# Designing a helical minibinder against the toxin HicA

The binder covers a patch of HicA made up of several strands, nearby loops and the start of a helix. This surface, on a toxin from Thermodesulfobacteriota, is rich in lysine and arginine, with hydrophobic and uncharged polar side chains among them. The binder is a 74-residue miniprotein that lays two helices across it.

Target sequence: MTTYDKRLERIKRNPKDVKFTDLVSILLHYGFVEVRSKGSHRIFKHPSWNGILTLQEIRGKAKPYQVRQAIKAIEEVKHENE

Starting binder sequence: SSNMSKAEKKERIKELEAELAKLNQKLSELQKEMERAKAAGEGEDPELERQFDKYLKQIDESLDEVDELEDELD

All structures here are computer models, and every effect on binding is predicted from those models rather than measured. Each candidate makes one change to the working design, the best so far, and is compared with it.

## 1. E17M

Binder Glu17, in the first helix, rests against the target's Tyr65. With methionine in its place, the candidate ranks worse, so the starting sequence remains the working design.

Met17 still meets Tyr65, while binder Met34 loses touch with the target's Arg36. The more hydrophobic side chain finds no new partner, and giving up a negative charge may be unhelpful against so basic a target.

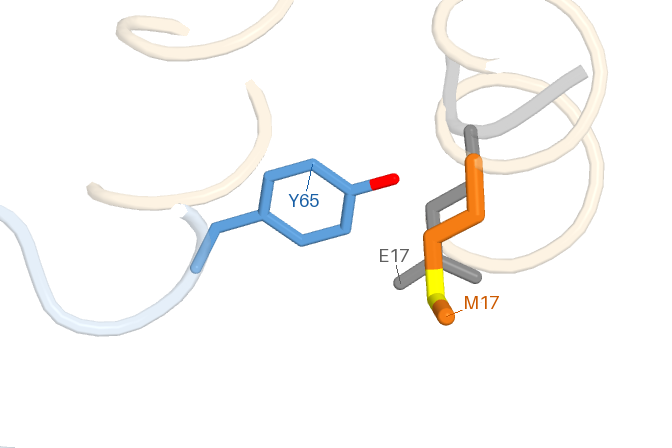
The E17M change beside target Tyr65, with the old side chain in gray, the new one in orange and target residues in blue. Each close-up shows one of several predicted models, with close polar atoms joined by dashes; a bond that most other predictions lack is treated as absent in the text.

## 2. Q31Y

Further along the first helix, binder Gln31 lies against the target's Ile52. Tyrosine here improves predicted binding, and Q31Y enters the working design.

Tyr31 keeps Ile52 and also reaches target Val35 and Lys45. Its broad ring probably covers the two branched hydrophobic residues and the hydrocarbon stem of the lysine. This apparently outweighs the loss of binder Met34's contact with target Arg36 and of binder Glu35's salt bridge to Lys45.

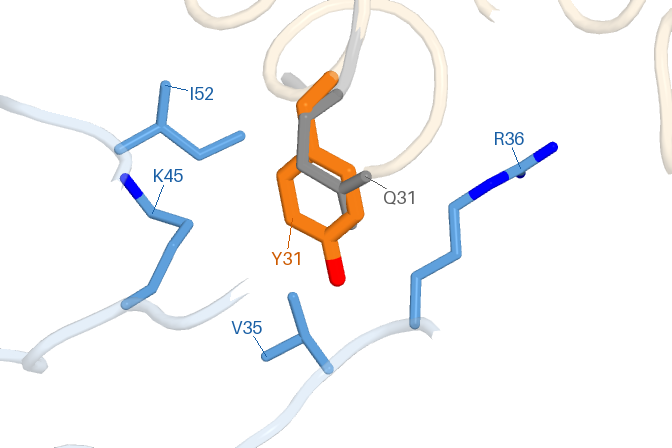
The Q31Y change, shown with target Val35, Arg36, Lys45 and Ile52.

## 3. Y31P

Binder Tyr31, which spans target Val35, Lys45 and Ile52, is replaced by proline. The result is a far poorer predicted binder, and tyrosine stays.

Pro31 only grazes Ile52, and binder Asn24 loses a hydrogen bond to that residue's backbone. Proline cannot donate the backbone hydrogen bond a helix needs, so it probably distorts the helix as well as leaving the patch uncovered.

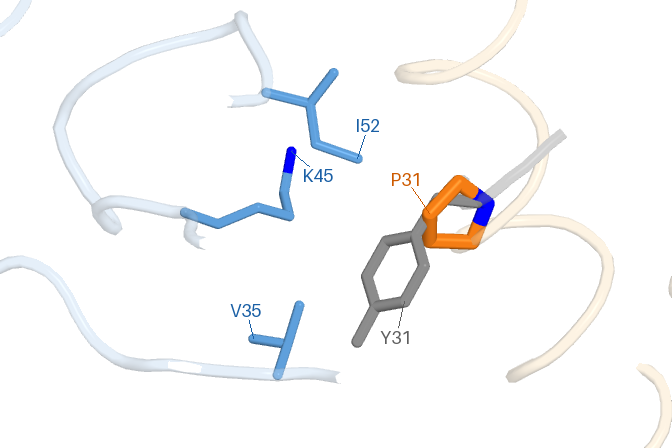
The Y31P change, shown with target Val35, Lys45 and Ile52.

## 4. D60N

In the second helix, binder Asp60 sits against the target's His41 and hydrogen-bonds to both His41 and Gln56. Asparagine, similar in shape but neutral, reduces predicted binding and is not kept.

Asn60 holds on to His41 but loses Gln56, and binder Asn24's hydrogen bond to the backbone of target Ile52 also disappears. The amide may be poorly oriented to pair with Gln56.

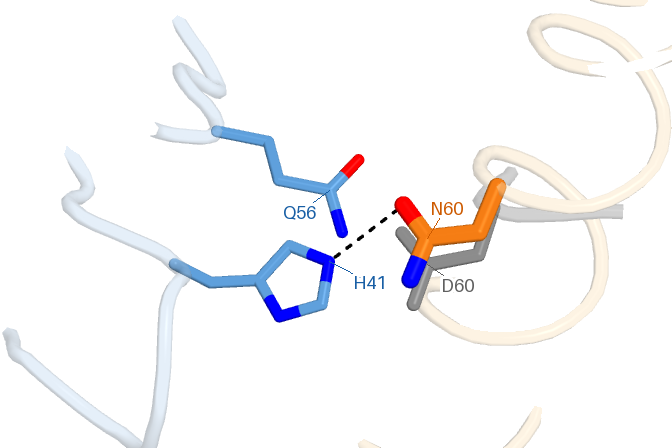
The D60N change, shown with target His41 and Gln56.

## 5. D60S

The same binder aspartate, bonded to target His41 and Gln56, now becomes serine. This candidate ranks better, and the working design becomes Q31Y/D60S.

Ser60 keeps the hydrogen bond to Gln56 and lets go of His41, the reverse of asparagine. Both replacements remove the charge, so charge alone cannot explain their opposite outcomes. Gln56 seems to be the more valuable partner, and a short hydroxyl side chain may reach it with less crowding.

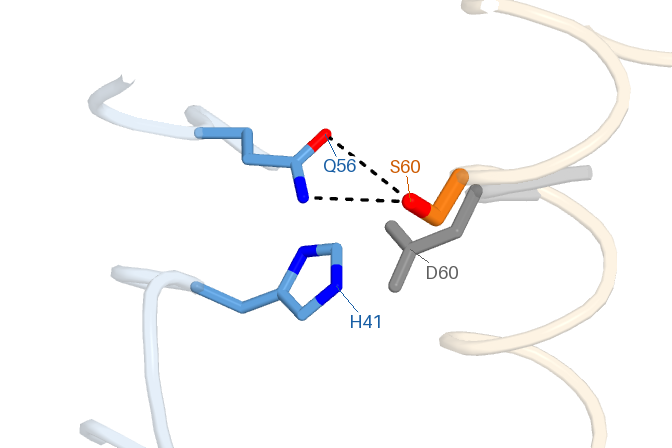
The D60S change, shown with target His41 and Gln56.

## 6. L63V

Binder Leu63, in the second helix, nestles among the target's Lys63, Tyr65 and Gln66. Valine is predicted to be advantageous, making the working design Q31Y/D60S/L63V.

Val63 touches the same residues, but its surroundings shift. Binder Ser60 gains a hydrogen bond to target Lys63, binder Val66 meets Tyr65, and binder Asp53 settles against target Lys38. Meanwhile, binder Glu17 leaves Tyr65 and binder Asp67 loses its salt bridge to Lys63. The shorter side chain may let the helix sit more snugly while keeping the site hydrophobic.

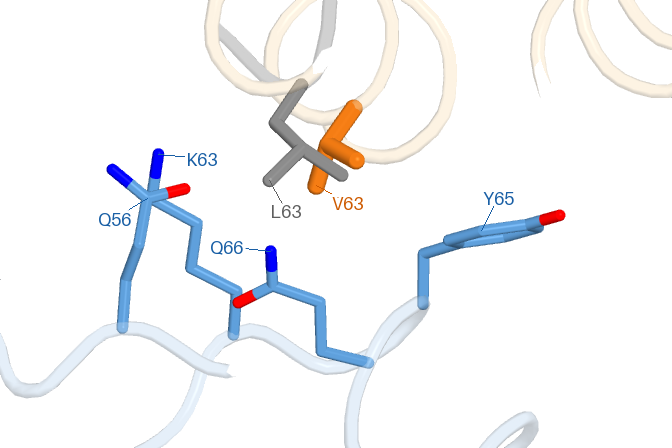
The L63V change, shown with target Gln56, Lys63, Tyr65 and Gln66.

## 7. Y31R

Arginine takes the place of binder Tyr31, whose ring lies over target Val35, Lys45 and Ile52. By the model, this candidate is less likely to bind, so the working design keeps its tyrosine.

Of those partners, Arg31 retains only Val35. Length evidently does not substitute for a flat ring, and the positive charge may be repelled by Lys45.

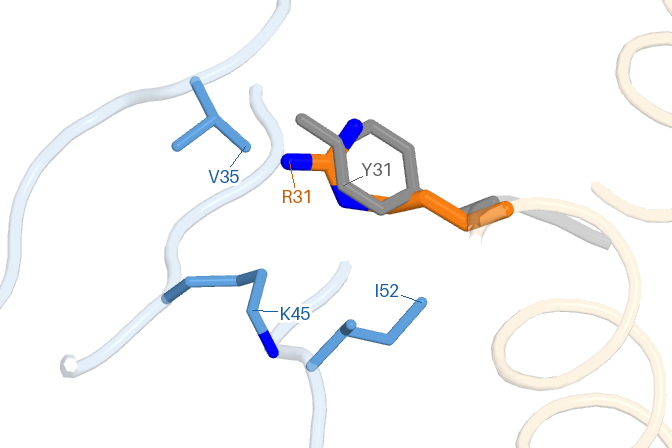
The Y31R change, shown with target Val35, Lys45 and Ile52.

## 8. D67A

Binder Asp67, in the second helix, touches target Pro64 and Tyr65 and hydrogen-bonds to the backbone of Tyr65. Trimming it to alanine is predicted to be damaging, and the aspartate is retained.

Ala67 makes no lasting contact with the target. The bond from binder Ser60 to target Lys63 also goes, as does the contact between binder Val66 and Tyr65. Pro64 and Tyr65 begin a target helix, where free backbone NH groups suit a carboxylate, so Asp67 probably caps that helix and steadies the neighboring contacts.

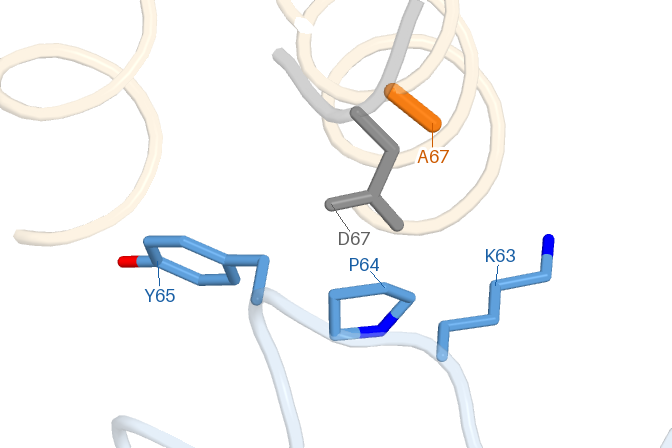
The D67A change, shown with target Lys63, Pro64 and Tyr65.

## 9. F52M

Early in the second helix, binder Phe52 leans on the target's Arg36. Methionine leaves predicted binding essentially unchanged and is not carried forward.

Met52 touches both Arg36 and target Lys38. Elsewhere, binder Leu27 meets target Ile52 and binder Leu56 meets Lys38. A flexible hydrophobic chain seems to serve as well as a ring against these long basic residues, and the extra contacts bring no clear gain.

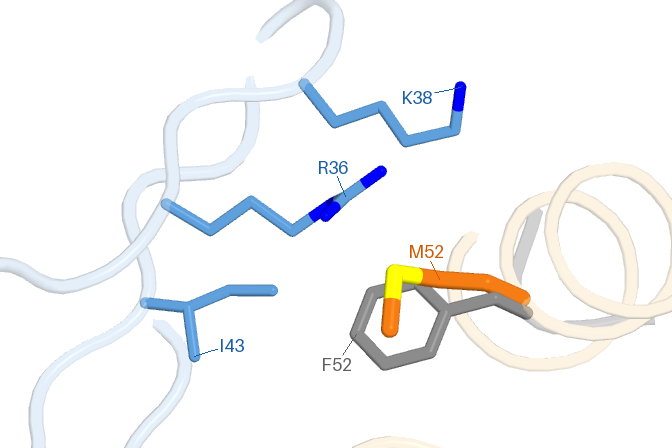
The F52M change, shown with target Arg36, Lys38 and Ile43.

## 10. N24L

Binder Asn24, in the first helix, now only brushes target Ile52 and Thr54. The leucine candidate ranks about the same, so asparagine remains.

Leu24 makes fuller contact with Ile52. Binder Glu17, Leu27 and Leu56 also pick up target Tyr65, Ile52 and Lys38, respectively. Leucine is a natural partner for isoleucine, and the contacts do not explain why it brings no advantage.

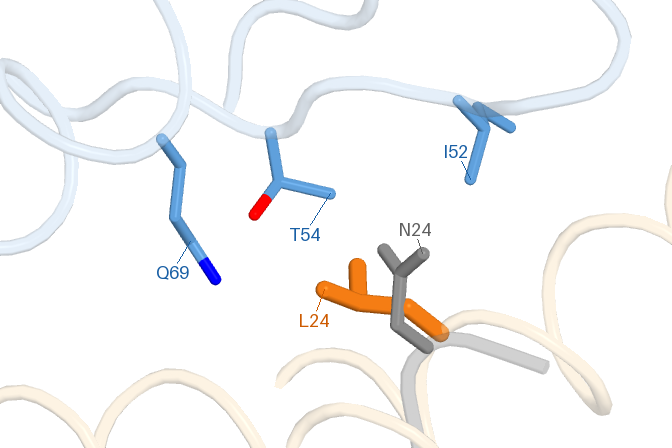
The N24L change, shown with target Ile52, Thr54 and Gln69.

## 11. V63S

Binder Val63, lodged among target Lys63, Tyr65 and Gln66, is exchanged for serine. This gives a poorer predicted binder, and valine stays in the working design.

Ser63 hydrogen-bonds to Lys63 and still touches Tyr65, but loses Gln66. New contacts elsewhere, including a hydrogen bond from binder Ser28 to the backbone of target Asn50, do not compensate. Taken together, leucine, valine and serine suggest that this site prefers a compact side chain with enough hydrophobic bulk to fill it.

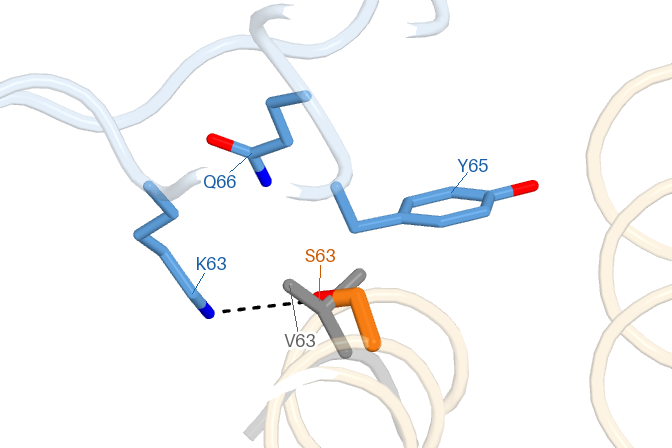
The V63S change, shown with target Lys63, Tyr65 and Gln66.

## 12. L20F

From the first helix, binder Leu20 presses against the target's Tyr65. Phenylalanine is predicted to be tolerated, without benefit, and is not adopted.

Phe20 keeps Tyr65 and extends to target Gln69, while binder Glu17 regains Tyr65 and binder Leu27 meets target Ile52. There appears to be room for a ring, but leucine may already supply the hydrophobic contact that is useful here.

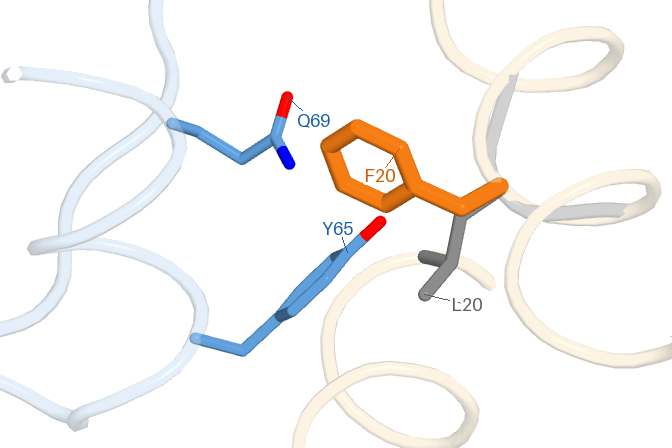
The L20F change, shown with target Tyr65 and Gln69.

## 13. L56T

Binder Leu56, in the second helix, lies against the target's His41. Threonine makes no appreciable difference to predicted binding, so leucine is kept.

Thr56 also touches His41, and binder Ile59 gains a contact with target Thr54. Since a smaller, more polar residue does about as well, this position probably depends little on leucine's bulk.

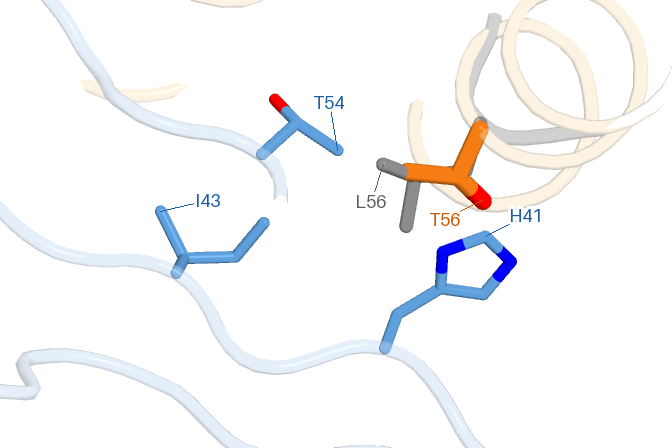
The L56T change, shown with target His41, Ile43 and Thr54.

## 14. K32R

Binder Lys32, in the first helix, hydrogen-bonds to Asn50 in a target loop. With arginine, the candidate ranks level with the working design, which stays as it is.

Arg32 has only a glancing contact with Asn50. Losing the hydrogen bond carries no evident cost, which suggests that it contributes little.

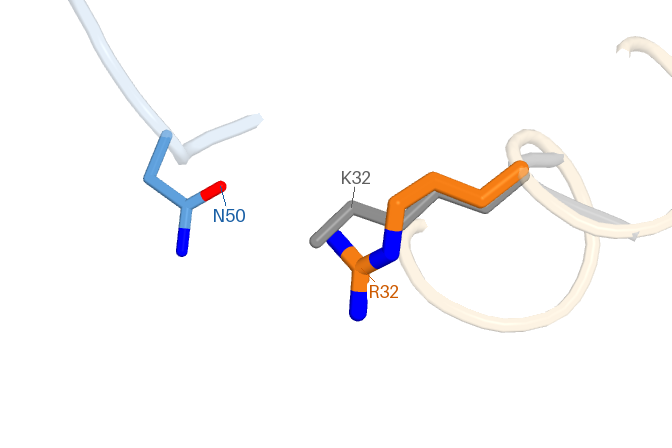
The K32R change, shown with target Asn50.

## 15. D74E

The binder's C-terminal residue, Asp74, lies beyond the second helix and forms a salt bridge with target Lys16. Predicted binding is about the same with glutamate, and the change is set aside.

Glu74 makes the same salt bridge. A chain end and a lysine side chain are both usually flexible, so they can probably absorb the extra methylene group.

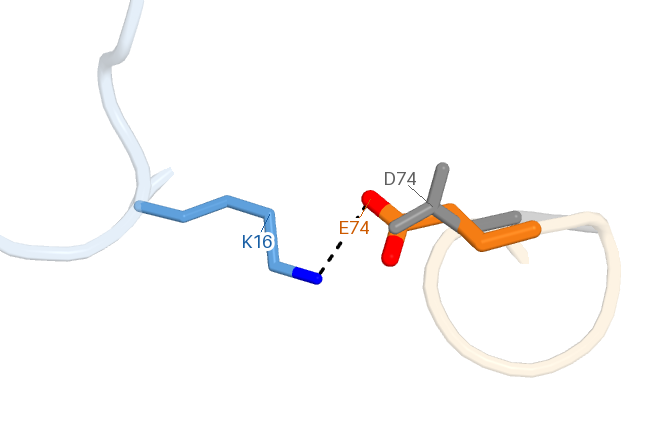
The D74E change, shown with target Lys16.

## 16. E70D

Near the end of the second helix, binder Glu70 is only in faint contact with the target's Arg68. Shortening it to aspartate is predicted to be neutral, and the working design keeps glutamate.

Asp70 forms a salt bridge with Arg68. The lack of a gain may reflect competition from water, which often leaves surface charge pairs worth little.

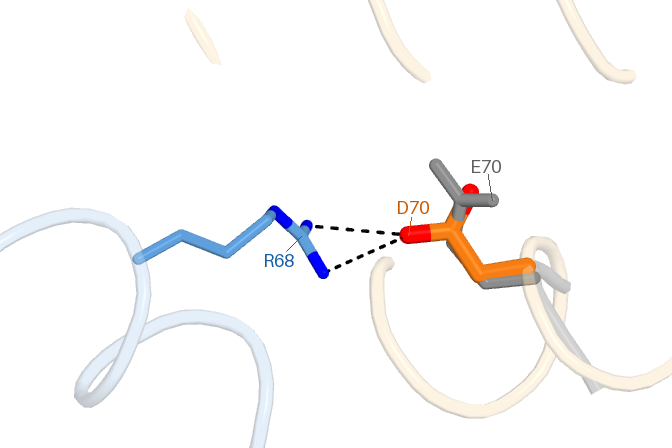
The E70D change, shown with target Arg68.

## 17. D71Q

Binder Asp71, also late in the second helix, makes a salt bridge with target Lys16. The glutamine candidate is about as likely to bind, by the model, and is not taken up.

Uncharged Gln71 hardly reaches Lys16. This bridge appears dispensable, perhaps because binder Asp74 remains available to pair with the same lysine.

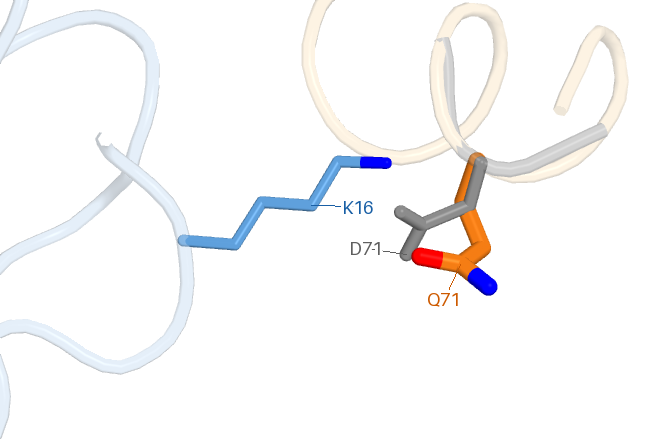
The D71Q change, shown with target Lys16.

## What this target wants from a binder

The best design overall is Q31Y/D60S/L63V. It ranks far better than the starting design, and its interface is modelled with confidence.

Final binder sequence: SSNMSKAEKKERIKELEAELAKLNQKLSELYKEMERAKAAGEGEDPELERQFDKYLKQISESVDEVDELEDELD

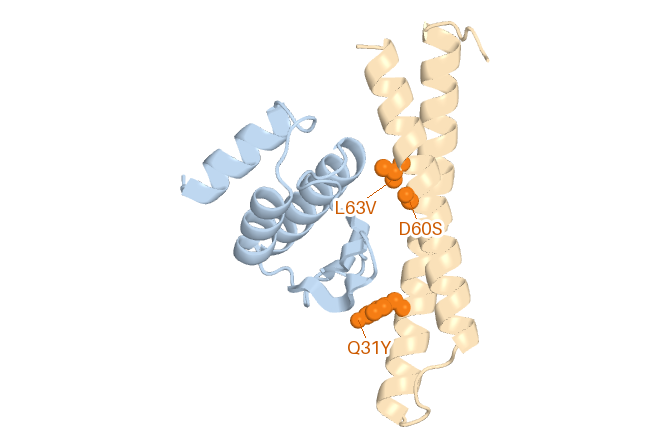
The whole final complex, with the target in pale blue, the binder in pale orange and the side chains changed by Q31Y/D60S/L63V as orange spheres.

On the binder's first helix, the predictions favor tyrosine at position 31, with its ring across target Val35, Lys45 and Ile52. On the second helix, they favor a small hydroxyl at 60 that hydrogen-bonds to target Gln56 and Lys63, and a compact hydrophobic residue at 63 among target Lys63, Tyr65 and Gln66. They also favor aspartate at 67, bonded to the backbone of Tyr65.

Other binder positions look more permissive. Either hydrophobic residue tried at 20 or 52 serves, and the changes at 24, 32 and 56 are tolerated. Acidic binder residues 49, 53, 64, 71 and 74 pair with the target's basic side chains, although making or breaking a single salt bridge near the binder's C-terminus has little predicted effect.

The predictions argue against arginine and especially proline at binder position 31, and against methionine at 17, asparagine at 60, serine at 63 and alanine at 67. More contacts alone are no reliable guide. The models favor side chains whose size and chemistry fit the particular patch of HicA they face.